Editing a nanobody against Arabidopsis protein LURP-one-related 7

The starting design is a nanobody of 121 residues, and modelling finds no reliable placement for it on its target, protein LURP-one-related 7 from Arabidopsis thaliana. All structures and binding outcomes described here are computed, not measured.

Target sequence: MADSETPYHPDPEDLRRIPVDLFASKKLPGLSSGDLGFADSSEHLVFILRKSSSSLKSLLDSSGVPLFSISRLHNGVWELHKGDVEKRKDLVLTVKRTSKRFSKTESEVSFAGESSENLVIKGVPFQKSCTIYSQDSIVAQTSLMYKLRQIYVGRSKFRLTIFPGSIDHSLVVAMVAIFLQG

Starting design: ELQLVESGGGLVQAGGSLTVSCAASGFTFDDYAMGWSRQAPGKERELVAGITSGGSTYYADTVKGRFTISRDNAKNTLYLQMNSLKPEDTAMYYCAADSEYWGDYSEFDYWGQGTQVTVSG

Backbone model:
Amino acid sequence: MADSETPYHPDPEDLRRIPVDLFASKKLPGLSSGDLGFADSSEHLVFILRKSSSSLKSLLDSSGVPLFSISRLHNGVWELHKGDVEKRKDLVLTVKRTSKRFSKTESEVSFAGESSENLVIKGVPFQKSCTIYSQDSIVAQTSLMYKLRQIYVGRSKFRLTIFPGSIDHSLVVAMVAIFLQG
Amino acid sequence: ELQLVESGGGLVQAGGSLTVSCAASGFTFDDYAMGWSRQAPGKERELVAGITSGGSTYYADTVKGRFTISRDNAKNTLYLQMNSLKPEDTAMYYCAADSEYWGDYSEFDYWGQGTQVTVSG
């Protein structure tokens, strides 16, 4: 049921799973200068976002293996491809801004291949505010770390909560990275 | 090395318009989020407007609809167009840059020296 045509369908068994939190931070053990790390609640790296150039970025797993390449076209559309930035193949999805209200931005995610329901992303990119919707259901949402906890904890810049569902967490992270960059 | 230099400030009458600009050097401008903050005498510094490297903008409620932030990546220049100026807009305006795009924009990494905008009347 959870195929490329309908990427988010909560089953009754999915409802027994709990949301997963990832914490975005530039200062984690093993993280190279300039990278943004996404870590679990135990501060173990799960994903790494790395710039290859001003228009090309890589999403890597915790071992540094390229999962996706992220590129921005001149028309403002973002593309996500499988694999290394040098071997961009297999378009996975595109992200296009659909609303440009001053304090609010909306974007649409279109999956490549067979018809799948598009996702909608809403938020304020500059403020790290981002919520991903599948129709009326929330797929994922960012929250800013409380300022006092930021000072006390010292490492995380924002929290990404991914709700139970069939969408791969690496795709969710990629969509968030695209939306918050611009 | 990294430098941000504001210009274009001055005295303007209420209801008037003014553009301030910020020349940037010493870094890859396209990769930075940029912003304008202001500080009036006796008040805390306030983020007025921001723009991501991808061009998404942010405005404080106090200036929304009146101010427009933009960037010219070919000229390494950040702009703030200020329309319908009010005496309450009187402040020192600072250009700011954040090399860590994912950071908290309330504390930019780099700041210019500021340009004074004074709105009379």

Numbering runs sequentially along each chain and follows no antibody scheme. Each candidate is made by editing the best binder so far, called the template, and is compared with it.

1. Here five CDR3 edits are examined: Ser99 to Gln, Glu100 to Leu, Tyr101 to Trp, Trp102 to Gly and Gly103 to Ser. Predicted binding is greatly enhanced. The binder now has a defined placement, with Leu100 against target Leu36 and Trp101 against target Leu36 and Lys128, while the other edited residues only graze the surface. Covering the hydrophobic Leu36 plausibly anchors the loop, although no single edit can be credited. This candidate becomes the template.

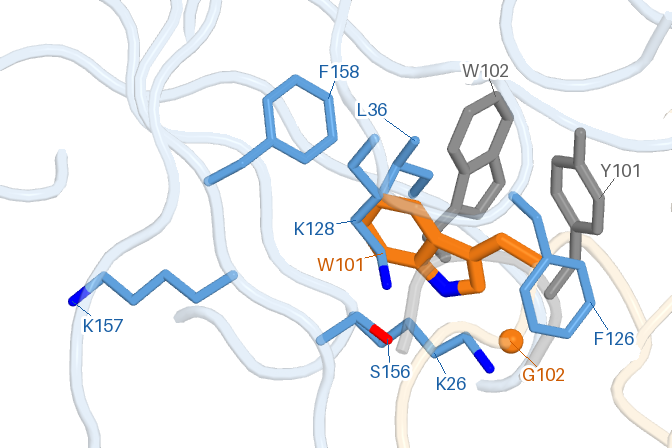
Tyr101 to Trp and Trp102 to Gly near target Leu36, Phe126 and Lys128, with old side chains gray, new ones orange and target residues blue. The close-ups each come from a single predicted structure, whose polar contacts are dashed; the discussion ignores those that don't recur across predictions.

2. The candidate with Trp101 to Phe, Ser103 to Glu and Asp104 to Trp is predicted to bind about as well as the template. Phe101 keeps the tryptophan's partners and adds target Leu49, Phe158, Ala177, Leu180 and Gln181. Glu103 forms a salt bridge with target Lys157, and Trp104 meets target Phe126 and Lys128, where the aspartate had no lasting partner. The added contacts bring no net gain, and the template stands.

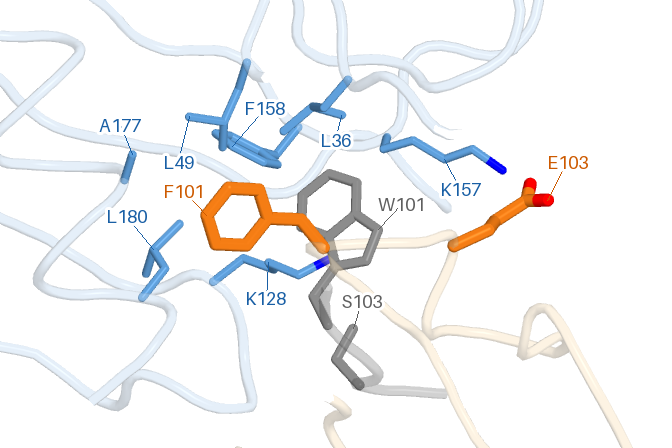
Trp101 to Phe and Ser103 to Glu near target Leu36, Lys157 and Phe158.

3. Together, Ser103 to Glu, Asp104 to Trp and Tyr105 to Ser decrease the binder's predicted affinity. Previously almost unengaged, these positions now hydrogen-bond to target Val153, Arg155 and Ser156, and Glu103 pairs with target Lys27. However, binder Asp98 and Asp109 lose their salt bridges to target Lys26, and binder Leu47 leaves target Phe126. The shifted arrangement may cost more than it supplies, and the edits are dropped.

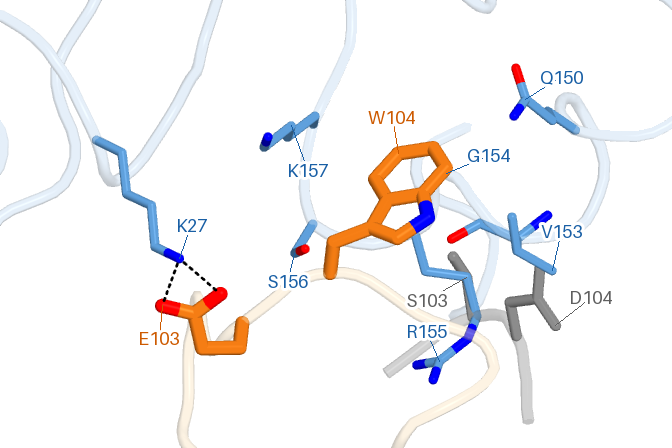
Asp104 to Trp and Ser103 to Glu near target Lys27, Val153 and Ser156, with the old binder laid onto the new pose.

4. Introduced alone, Asp104 to Tyr is predicted to be neutral for binding. Unlike the aspartate, the ring reaches target Gln127, Leu144 and Arg149. Meanwhile binder Leu47 and Trp101 lose their packing against target Phe126 and Lys128, respectively, which may offset the gain. The template is unchanged.

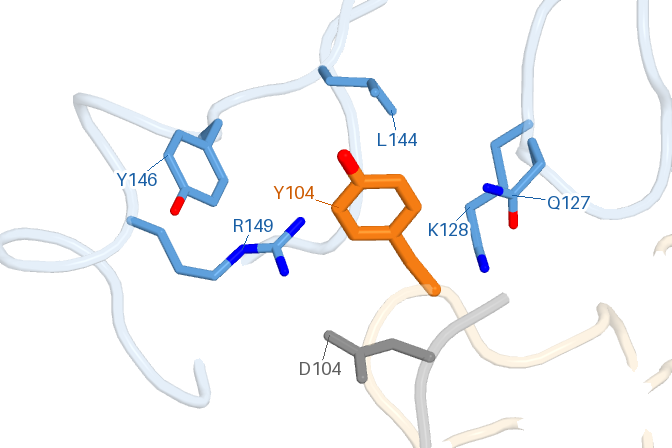
Asp104 to Tyr near target Gln127, Leu144 and Arg149.

5. For Thr57 to Ile, Leu100 to Tyr and Glu107 to Asp, the computed effect on binding is favorable. Where leucine touched only target Leu36, Tyr100 also lies against target Asp35, Leu49 and Lys57 and hydrogen-bonds to the target backbone at Gly34 and Leu49. The shorter acid at 107 moves its salt bridge from target Lys128 to Arg155, while binder position 57 remains peripheral. The tyrosine's broader fit is a plausible cause, but it is not isolated. All three edits enter the template.

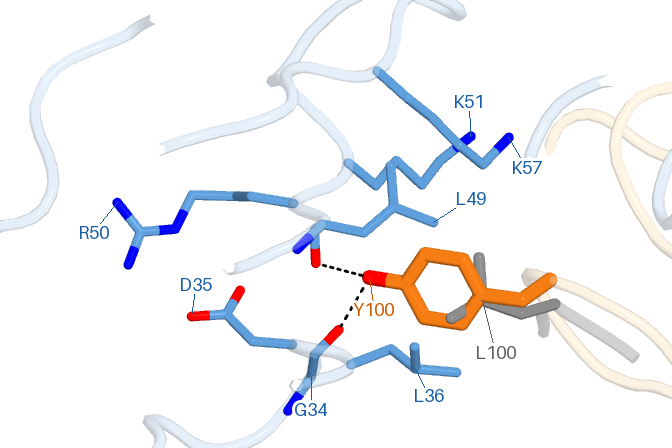
Leu100 to Tyr near target Gly34, Leu36, Leu49 and Lys57.

6. With Tyr100 to His installed, the candidate is expected to be an inferior binder. Histidine retains contact with target Gly34, Leu36 and Leu49 and hydrogen-bonds to target Lys57. It gives up the bond to the Leu49 backbone and the packing against target Asp35 and Lys57. A smaller, more polar ring probably fills this site less well, so Tyr100 stays.

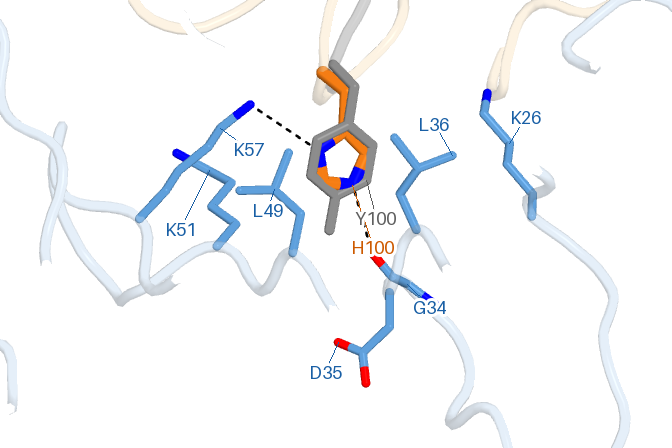
Tyr100 to His near target Gly34, Leu36, Leu49 and Lys57.

7. Here Trp101 to Phe is examined alone. Predicted binding is essentially unaffected. Phenylalanine loses target Leu49 but still meets target Leu36, Lys128, Phe158, Ala177, Leu180 and Gln181, suggesting that one ring is enough for this largely hydrophobic patch. The template keeps Trp101.

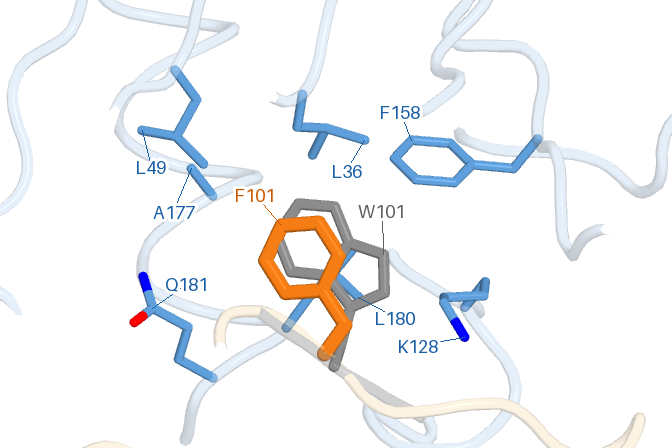
Trp101 to Phe near target Leu36, Phe158, Ala177 and Leu180.

8. The Asp104 to Ser candidate is predicted to bind less avidly than the template. Aspartate only brushes target Phe126 and Gln127, and serine only brushes target Val153 and Gly154, so local contacts explain little. The cost may be indirect, since binder Trp101 draws away from target Leu49, Ala177 and Gln181. The edit is discarded.

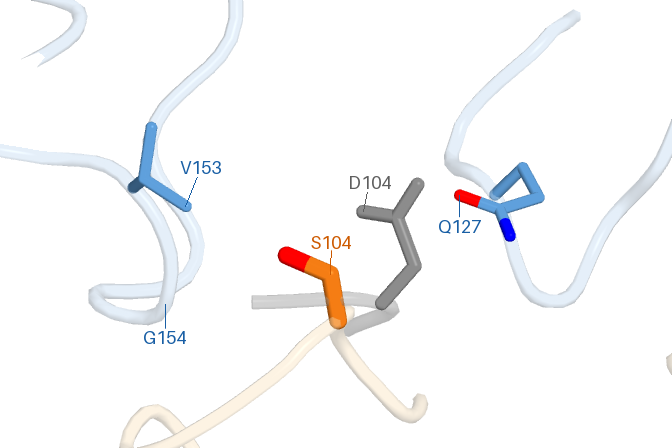
Asp104 to Ser near target Gln127, Val153 and Gly154.

9. Within the binder, Ile57 to Thr, Tyr100 to Trp and Trp101 to Phe together increase predicted affinity. Trp100 keeps the hydrogen bond to target Gly34 and the packing against target Leu36, Leu49 and Lys57, and extends to target Lys26, Arg50 and Lys51. A broad indole may suit leucines bordered by the long aliphatic stems of basic residues. Phe101 holds most of its patch, and the restored Thr57 gains a hydrogen bond from its backbone to target Ser103. The edits share the credit and form the new template.

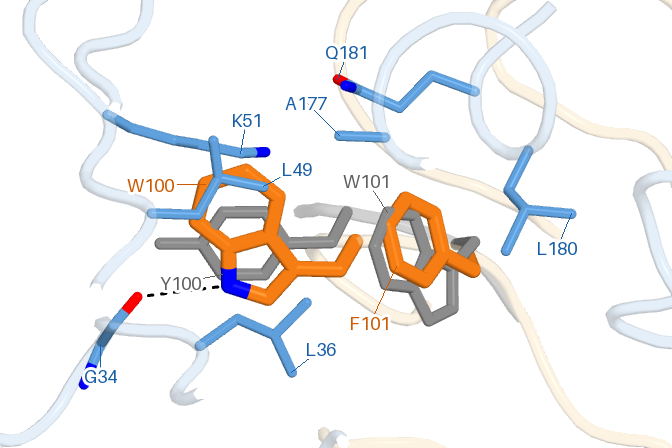
Tyr100 to Trp and Trp101 to Phe near target Leu36, Leu49, Lys51 and Leu180.

10. Introduced as a pair, Asp104 to Trp and Tyr105 to Ser are neutral for modelled binding. Position 104 leaves target Gln127 for Leu144, Tyr146 and Arg155, taking over the packing and hydrogen bond that binder Tyr105 made with target Tyr146. Ser105 scarcely reaches the target. One aromatic residue appears to stand in for another, and neither edit is kept.

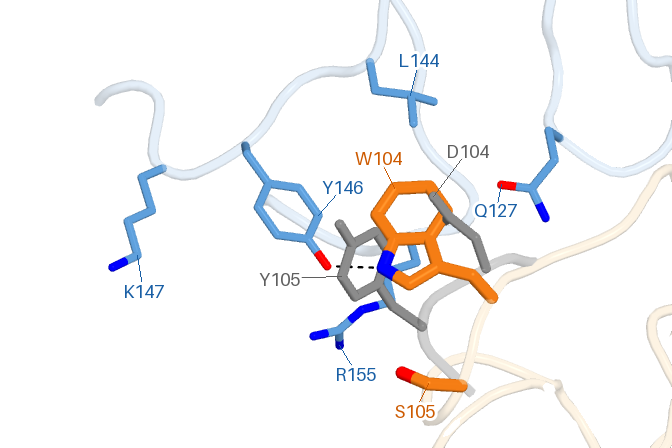
Asp104 to Trp and Tyr105 to Ser near target Leu144, Tyr146 and Arg155.

11. For Ser56 to Trp, in CDR2, the prediction is no appreciable effect on binding. The serine's hydrogen bond to target Arg97 and its contact with target Pro125 give way to packing against target Arg97, Ser99 and Thr105, while the bond to target Gly182 persists. Neighboring binder residues Gly55 and Thr57 lose their backbone hydrogen bonds, perhaps cancelling any benefit of the bulk. Ser56 stays.

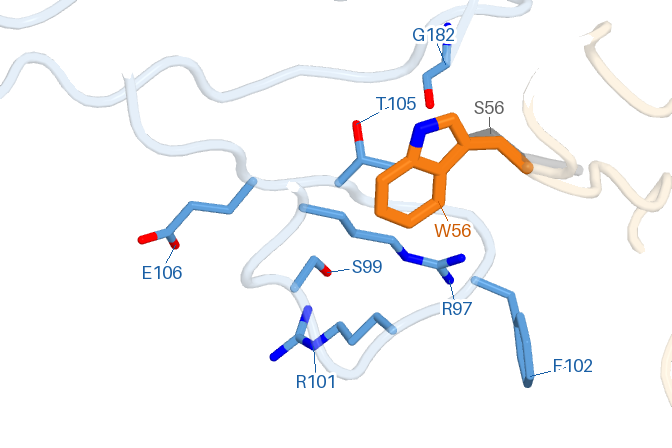
Ser56 to Trp near target Arg97, Ser99, Thr105 and Gly182.

12. With Asp104 to Tyr installed in the present template, the candidate is expected to be a slightly superior binder. Tyrosine keeps the contact with target Gln127 and adds the hydrophobic target Leu144, while binder Phe101 gains packing against target Lys128. In candidate 4 the same edit was neutral and position 101 lost that packing, so the small benefit seems to depend on the surrounding loop. Tyr104 joins the template.

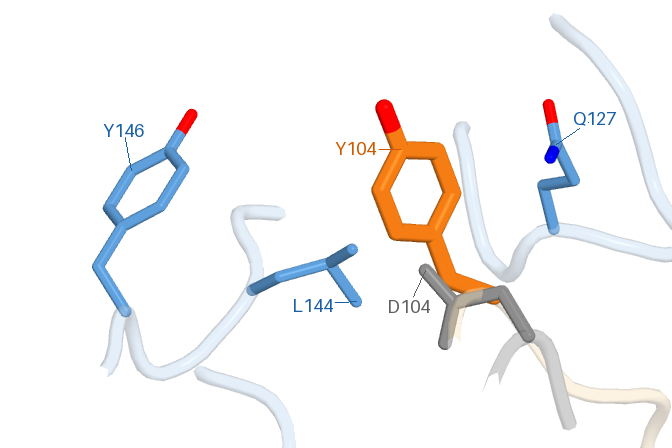
Asp104 to Tyr near target Gln127, Leu144 and Tyr146.

13. Here Ser53 to Glu and Ser103 to Glu are examined. Computed binding is little changed. The serines offered hydrogen bonds, whereas Glu53 forms salt bridges with target Lys57 and Arg72, and Glu103 with target Lys26 and Lys157. Binder Asp31, however, loses its own bridge to target Lys57, and the new charge pairs may barely repay the cost of shedding water. Both serines remain.

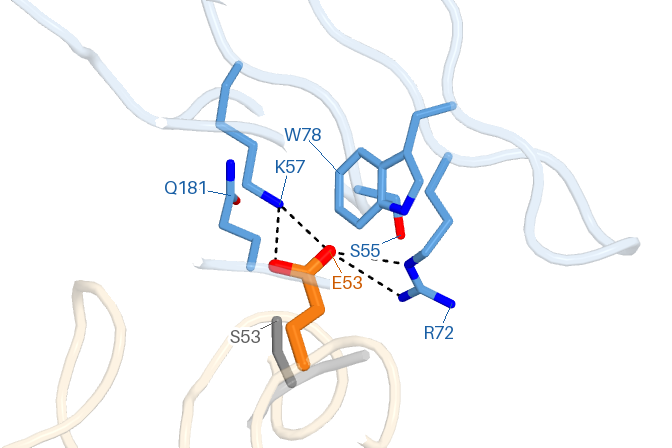
Ser53 to Glu near target Lys57, Arg72 and Gln181.

14. The Tyr105 to Ser candidate is predicted to bind about as avidly as the template. The tyrosine now only skims target Leu144, Tyr146 and Lys147, so its removal probably costs little. Serine hydrogen-bonds to target Arg155 without a net advantage and is not adopted.

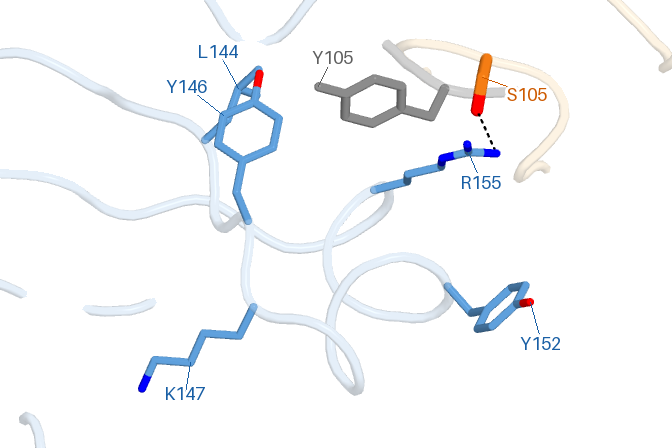
Tyr105 to Ser near target Leu144, Tyr146 and Arg155.

15. Combining the framework edit Lys64 to Arg with Tyr105 to Ser does not appreciably alter predicted affinity. Arginine rests against target Phe102, which lysine hardly reached, and Ser105, like the tyrosine, makes only glancing contact with target Tyr146. Both positions appear peripheral, and the template stands.

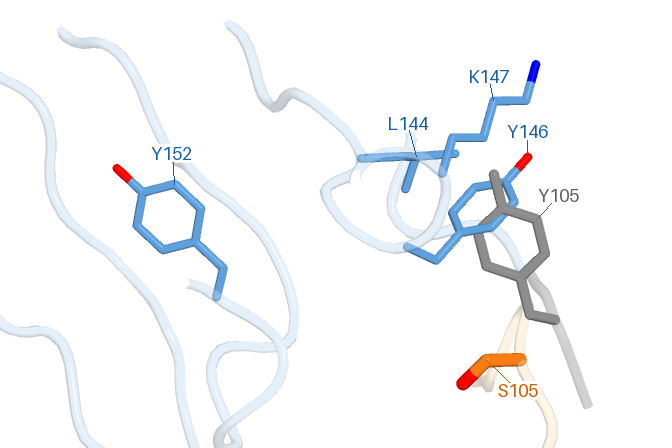
Tyr105 to Ser near target Tyr146, Lys147 and Tyr152.

Candidate 12 is the best design overall, with a confidently modelled interface and far better predicted binding than the start. All its differences from the start lie in CDR3: Gln99, Trp100, Phe101, Gly102, Ser103, Tyr104 and Asp107.

Final design: ELQLVESGGGLVQAGGSLTVSCAASGFTFDDYAMGWSRQAPGKERELVAGITSGGSTYYADTVKGRFTISRDNAKNTLYLQMNSLKPEDTAMYYCAADQWFGSYYSDFDYWGQGTQVTVSG

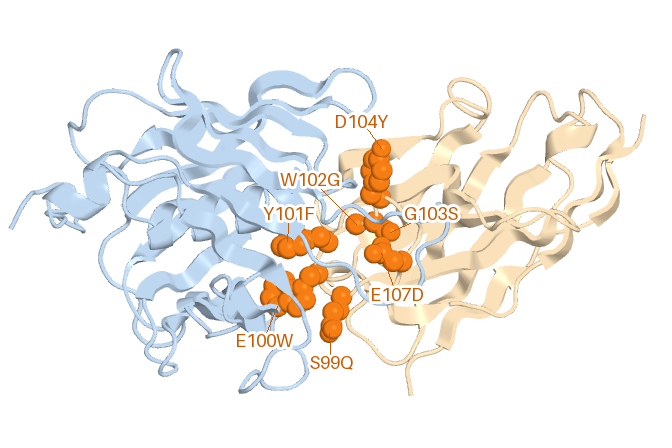
The final complex, with the target pale blue, the binder pale orange and side chains that differ from the start as orange spheres.

Against this target, the predictions favor adjacent aromatic residues in CDR3. Binder position 100 is best served by a large ring that covers target Leu36 and Leu49 and donates a hydrogen bond to the backbone of target Gly34. Position 101 accepts Phe or Trp against target Phe158, Ala177 and Leu180, and Tyr at 104 can add a little. Around this core, acidic binder residues 98, 107 and 109 meet target Lys26, Arg155 and Ser156, and binder Asp31 pairs with target Lys51 and Lys57. Small CDR2 residues hydrogen-bond to the target's C-terminal backbone, while binder Leu47, Tyr58 and Phe108 gather around target Phe126.

The predictions disfavor His at 100, Ser at 104, and the combination of Glu103, Trp104 and Ser105. They give no reward for extra bulk at 56 or for glutamates at 53 and 103, where new contacts come at the expense of existing ones.